Biochemist: How does this 87-residue minibinder sit on its target, a bacterial DUF2750 domain-containing protein?

Target: MGMEPGRYRPLMSQSGSQAAAFFRDVVVHRKVWTVRDSAGYPAPLTSDGRRSMPFWSSLSRAKKIIGTVAAYSGFEPVEIPLDVWLGKWLPDLSEDETLIGVNWSGARAVGWDLEVQQVIARISAVGGA

Starting design: EEEEGRPITPEEVREILRAIDAAEDGELLAVWRRADAILRRRIILREGWRRVRRRFLRRADRVIERAREAGDEERASELEAAAGPLR

Computed backbone of the complex, before any changes:
């Protein structure tokens, strides 16, 4: 089966396109979205055995997952200003060893899962471009 | 039985924690394996995962120590295999 499975290996696929859109759009909109319920924020297990917390670049993307993926139907979207995300959320997630899921999509709500440092680097690169 | 897609509730987390707390040294691995099977199938919230992970590791470390002191290398080895990836 051709491709080596990789934790962060980009595929030239829908997930790679969604991840590119995440970074492009987050810098423009200055906010990210996640989801929560009354008990907290989801951290599902990825295929690599690491926990990942999902974020989206738009409300509509988050709502699509809530509306189409049964596991997420009980969550509500939460907006986080980019400055708060970078200054508070990402450091906390790095300390937890939690990956950052970016623009997860599709029936299984999956996509790229990145280390916090990779996310910071990509945000800096897009914002500098 | 339960809808596999729904998140693990705070009450279910508390039940897992109680099972870990109540396990005798010889039962801990089996209790953990049952909890882990649930955790792999269903979404857990960050707070719940942190509590379960920390509680299991704390118990496992003590049981491993006692097992080694008693010369029970099989118990120590099996628990280490379960605990190591979580550290």
């Amino acid at each position: 089966m051709g491709m080596e499975p990789g934790r962060y290996r980009p595929l030239m696929s829908q997930s790679g396109s969604q991840a590119a859109a995440f970074f492009r759009d987050v810098v423009v909109h200055r906010k990210v979205w996640t989801v929560r319920d009354s008990a907290g924020y989801p951290a599902p297990l990825t295929s690599d055995g690491r926990r990942s917390m999902p974020f989206w670049s738009s409300l509509s993307r988050a709502k699509k997952i809530i509306g189409t993926v049964a596991a997420y139907s009980g969550f509500e979207p939460v907006e986080i200003p980019l400055d708060v995300w970078l200054g508070k959320w990402l450091p906390d997630l790095s300390e937890d060893e939690t990956l950052i899921g970016v623009n997860w999509s599709g029936a299984r709500a999956v996509g790229w899962d990145l280390e916090v440092q990779q996310v910071i680097a990509r945000i800096s690169a897009v914002g500098g471009a | 039985e339960e809808e596999e897609g729904r998140p693990i509730t705070p009450e279910e987390v508390r039940e897992i924690l109680r099972a870990i707390d109540a396990a005798e040294d010889g039962e801990l691995l089996a209790v953990w394996r049952r909890a882990d099977a649930i955790l792999r199938r269903r979404i857990i919230l960050r707070e719940g995962w942190r509590r379960v992970r920390r509680r299991f590791l704390r118990r496992a470390d003590r049981v491993i120590e006692r097992a080694r002191e008693a010369g029970d290398e099989e118990r120590a080895s099996e628990l280490e295999a379960a605990a190591g990836p979580l550290r």

Structural biologist: Every structure and binding outcome here is computed, with nothing measured in an assay. The binder docks mainly through the loop between helices 2 and 3 and the start of helix 3. Its I44 and R46 form backbone hydrogen bonds with target A43 and Y41, while nearby side chains reach the target's aromatic Y72 and F75 and charged R51 and D96.

Biochemist: Is the binder's R40M variant predicted to be better, worse or tied?

Structural biologist: Worse. R40, in helix 2, rests against target L45. Methionine is also long but lacks the charge, and this design has no reliable docked arrangement. The starting design remains our template, the best so far.

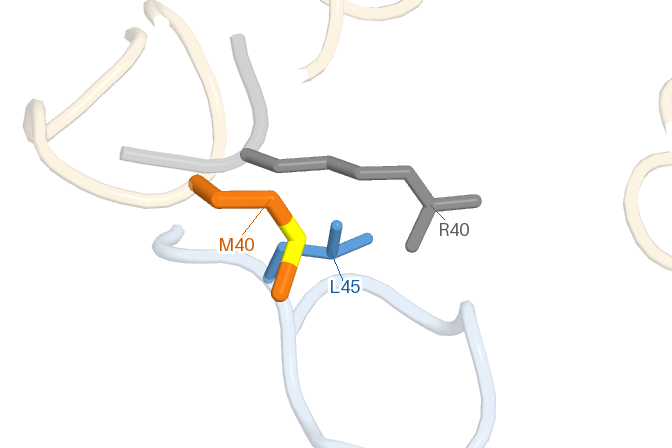
R40M is shown near target L45, with the old side chain gray, the new one orange and target residues blue. Dashes in these pictures mark polar contacts in a single prediction; some don't hold up in repeat predictions, and the text doesn't count them.

Biochemist: Does R46W leave the predicted affinity intact?

Structural biologist: It actually rises greatly, and this design becomes the template. At the start of helix 3, arginine touches target L93 and forms a salt bridge with D96. Tryptophan keeps the backbone bond to target Y41, spreads across A43, M53, D92, L93, D96 and T98, and hydrogen-bonds to T98. Its broad ring probably fills this partly hydrophobic pocket better. Binder R53 and R54 also gain salt bridges to target D96 and E95.

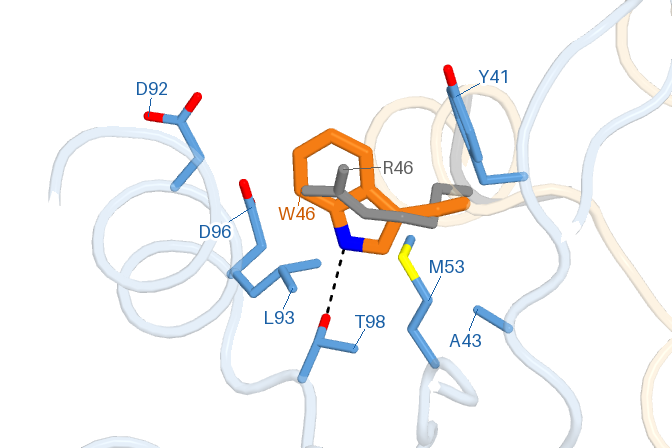
R46W is shown with target Y41, A43, M53, D92, L93, D96 and T98.

Biochemist: Choose a label for E47M: beneficial, detrimental or neutral.

Structural biologist: Strongly detrimental, by prediction. In the template, E47 of helix 3 lies against target G40 and hydrogen-bonds to the Y41 backbone. Methionine cannot replace that carboxylate, which may be why no convincing complex emerges.

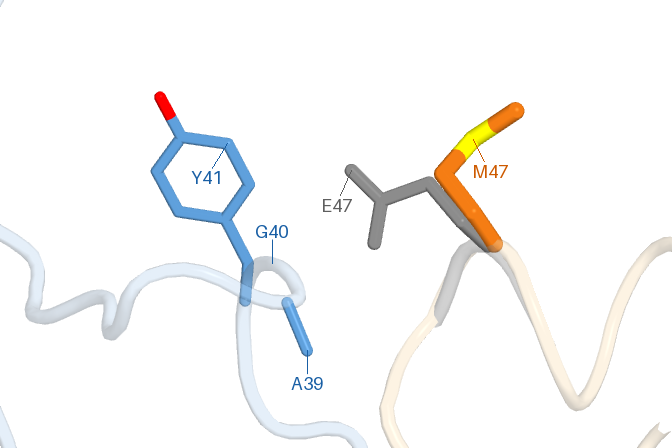
E47M is shown beside target A39, G40 and Y41.

Biochemist: Give me a call on I44V: keep, cut or indifferent?

Structural biologist: Indifferent; modelled binding is flat, so isoleucine stays. Both loop residues bond to the backbone of target A43 and touch R51, suggesting that isoleucine's extra carbon adds little.

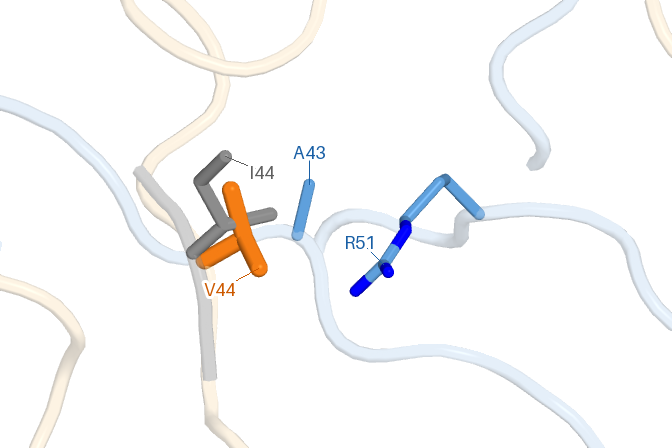
I44V is shown with target A43 and R51.

Biochemist: How would you tag R53Y?

Structural biologist: Predicted to be far worse. R53, in helix 3, pairs with target D96, whereas the tyrosine design cannot be placed reliably. Removing a positive charge beside an acidic patch is a plausible cause.

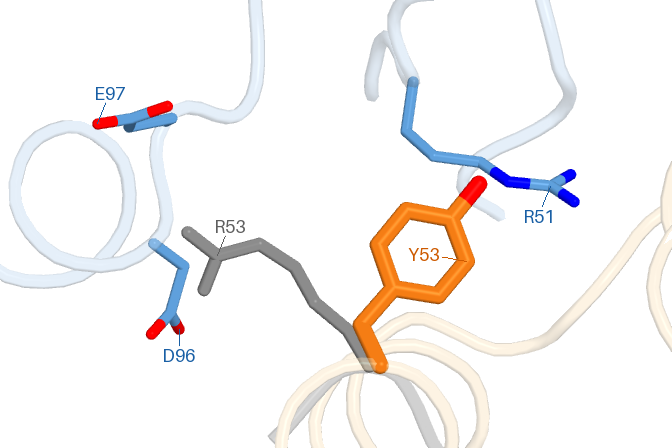
R53Y is shown near target R51, D96 and E97.

Biochemist: Does affinity hold with R40Y?

Structural biologist: No, predicted affinity drops sharply. The helix 2 arginine leans on target L45, and with tyrosine the docking becomes uncertain, as with methionine. Both replacements are uncharged, so charge may matter, though that contact doesn't show why.

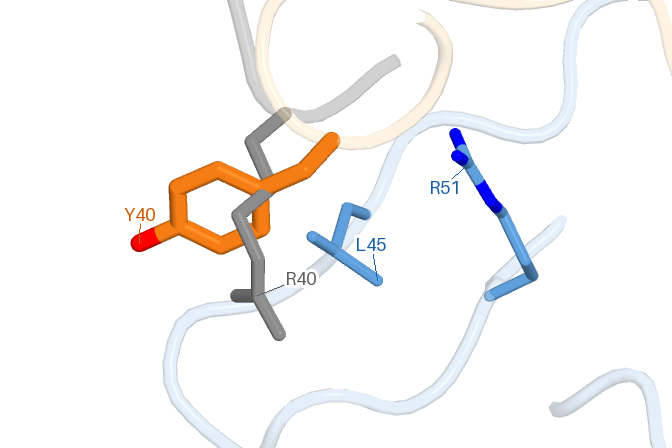
R40Y is shown with target L45 and R51.

Biochemist: Which label fits R50E?

Structural biologist: Highly detrimental to computed binding. R50, in helix 3, packs against target D96 and forms a salt bridge with it. Glutamate would likely repel that aspartate, and the design finds no dependable binding mode.

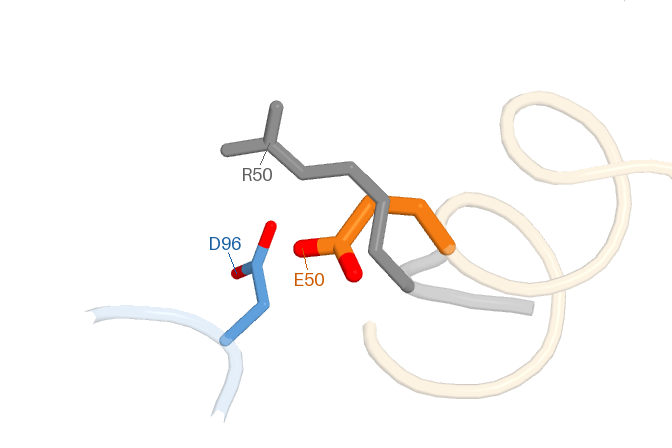
R50E is shown beside target D96.

Biochemist: Keep, cut or indifferent for L45S?

Structural biologist: Keep; predicted binding improves greatly, so it joins R46W in the template. The loop leucine contacts target A39, G40, Y41 and F75. Serine touches just A39 and G40 but hydrogen-bonds to the A39 backbone. Binder W46 gains a hydrogen bond to target D96, while binder I44 leaves target R51 and the binder's R53 and R54 lose their salt bridges. The loop may settle more comfortably without leucine.

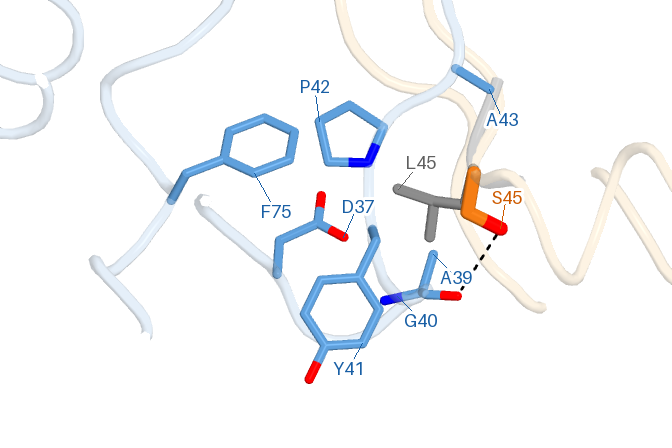
L45S is shown with target D37, A39, G40, Y41, P42, A43 and F75.

Biochemist: Is I43P better, worse or a tie?

Structural biologist: A predicted tie, leaving the template unchanged. Isoleucine in this loop nestles against target P42 and Y72; proline makes no lasting contact. Binder P7 leaves target F75, and the hydrogen bonds from binder I44 to target A43 and binder W46 to target D96 disappear. The binder's R53 and R54 salt bridges return, perhaps compensating.

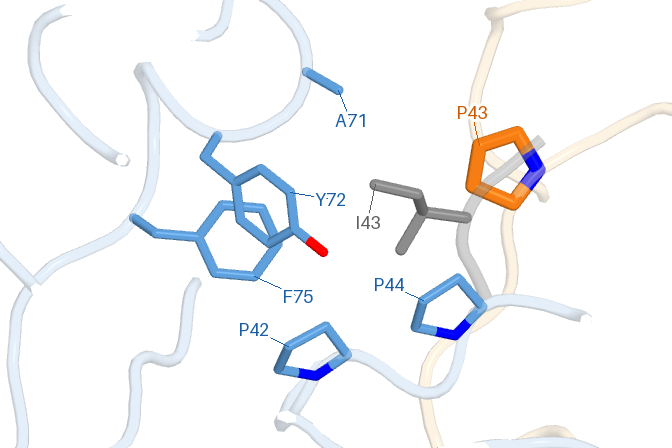
I43P is shown with target P42, P44, A71, Y72 and F75.

Biochemist: Does S45F leave affinity intact?

Structural biologist: Yes, predicted affinity is about the same, and serine stays. Phenylalanine still touches target A39 and G40, without serine's hydrogen bond. Binder W46 and E47 lose their hydrogen bonds to target D96 and Y41, but binder I43 reaches target A71 and the binder's R53 and R54 bridges re-form. So neither small size nor hydrogen bonding alone explains serine's advantage over leucine.

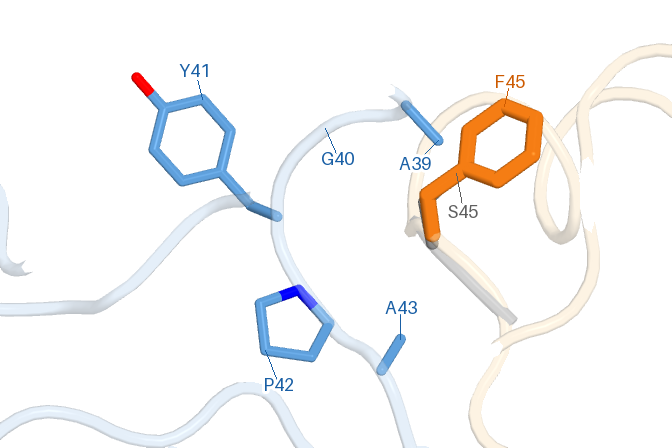
S45F is shown beside target A39, G40, Y41, P42 and A43.

Biochemist: Is R53F beneficial, detrimental or neutral?

Structural biologist: Detrimental, in the prediction. This helix 3 arginine now only grazes target D96, and phenylalanine finds no consistent partner. As with tyrosine, lost attraction to the acidic patch could be responsible, even without a steady salt bridge.

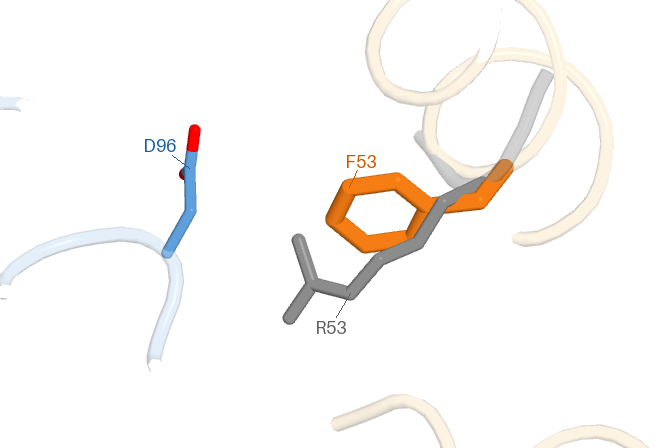
R53F is shown near target D96.

Biochemist: What's your call on I44F?

Structural biologist: Cut; expected binding worsens. The loop keeps its backbone bond to target A43, and binder P10 even gains contact with target S38, so the contacts don't explain the decline.

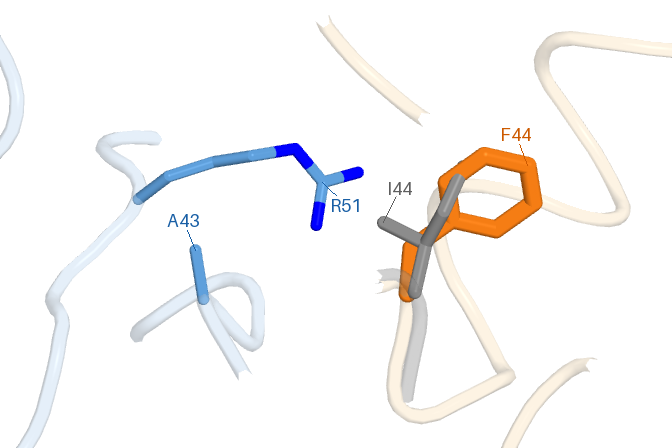
I44F is shown with target A43 and R51.

Biochemist: Which tag goes on R42F?

Structural biologist: Worse, as modelled. The loop arginine just brushes target R51, and phenylalanine has no persistent contact. The cause is unclear, though a hydrophobic ring without a partner may be unfavorable.

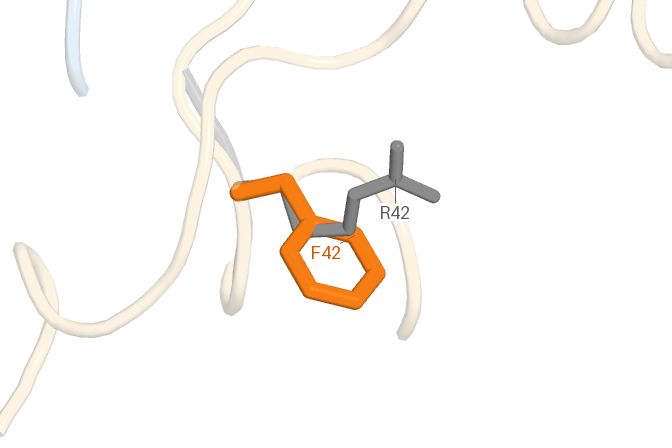
R42F is shown with no target residue close enough to draw.

Biochemist: Is affinity preserved with W49R?

Structural biologist: No, computed affinity falls steeply. W49, in helix 3, lies against target R51, and aromatic rings suit arginine's flat, positive group. The mutation would put like charges together, which may explain why the binder has no clear placement.

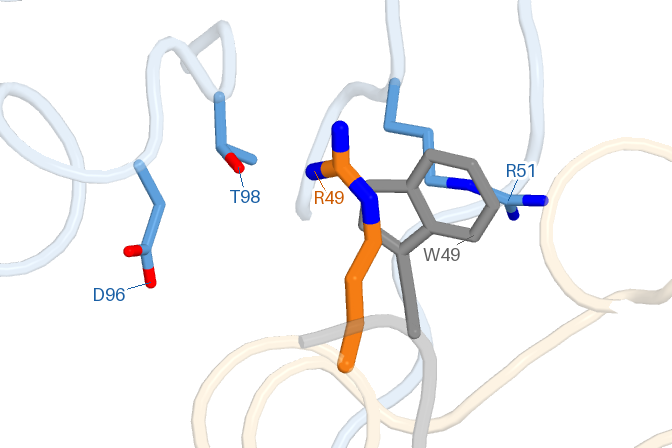
W49R is shown with target R51, D96 and T98.

Biochemist: How would you label I44Y?

Structural biologist: Predicted to be severely detrimental. Isoleucine supports the backbone bond to target A43, while tyrosine yields no trustworthy complex. Given the valine and phenylalanine results, this loop position seems to prefer a compact, beta-branched side chain, which favors an extended backbone.

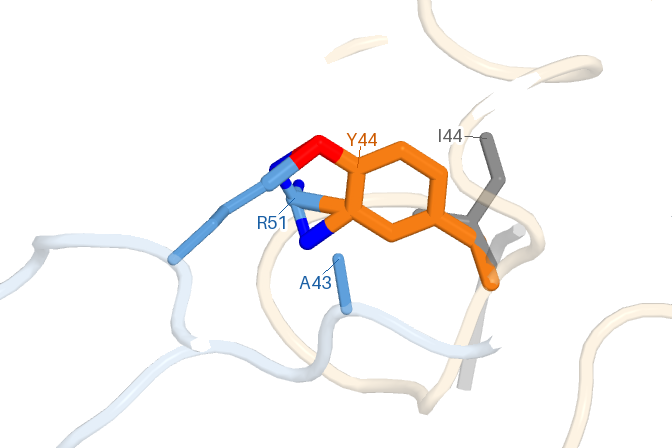
I44Y is shown beside target A43 and R51.

Biochemist: Would you keep I43R, cut it or be indifferent?

Structural biologist: Cut; predicted binding weakens. The loop residue trades packing against target P42 and Y72 for a salt bridge with D37 and contact with F75. Binder R53 and R54 engage target D96 and E95, but binder P7, P10 and I44 lose their hold on target F75, A39 and A43, respectively. The new contacts apparently don't repay those losses.

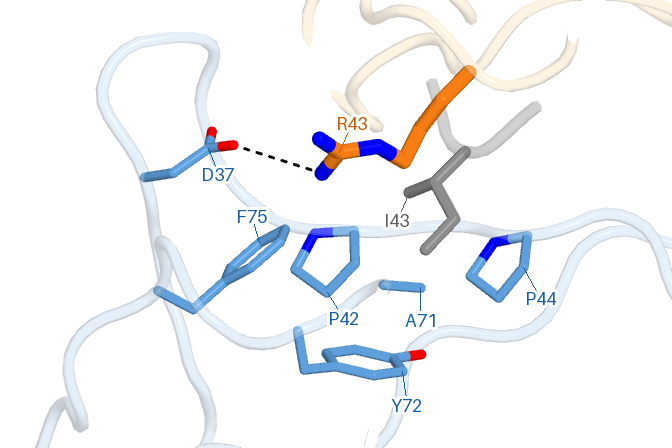
I43R is shown with target D37, P42, P44, A71, Y72 and F75.

Biochemist: Which design comes out best overall?

Structural biologist: The one carrying R46W and L45S, predicted to bind far better than the start, with a confidently modelled interface.

Its sequence is: EEEEGRPITPEEVREILRAIDAAEDGELLAVWRRADAILRRRIISWEGWRRVRRRFLRRADRVIERAREAGDEERASELEAAAGPLR

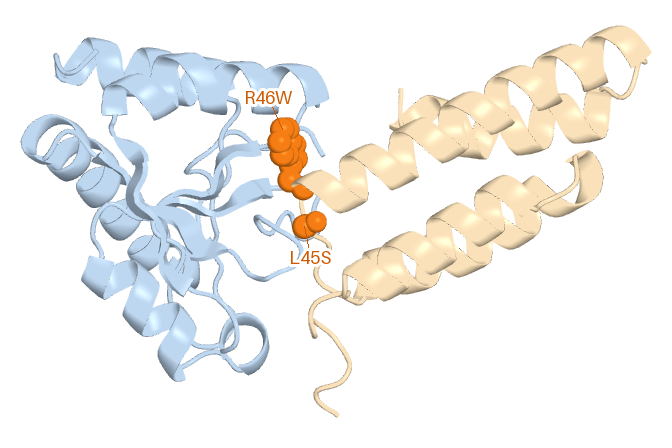
The whole final complex shows the target in pale blue, the binder in pale orange and the mutated S45 and W46 side chains as orange spheres.

Biochemist: What does this target want from a binder?

Structural biologist: The predictions favor a binder that pairs its backbone with target Y41 and A43 and sets a tryptophan at 46 against target M53, L93 and T98. Around that anchor, they favor glutamate at 47 for the target's Y41 backbone, tryptophan at 49 for target R51, and arginines at 50 and 53 facing target D96. In the binder's loop, isoleucine or proline suits 43, isoleucine or valine suits 44, and serine or phenylalanine suits 45.

They argue against arginine at binder positions 43 or 49, leucine at 45, aromatic rings at 44 or 53, and a negative charge at 50. Hydrophobic replacements for binder R40, R42 and E47 also lower predicted binding, so even a lightly engaged charged residue can be worth keeping.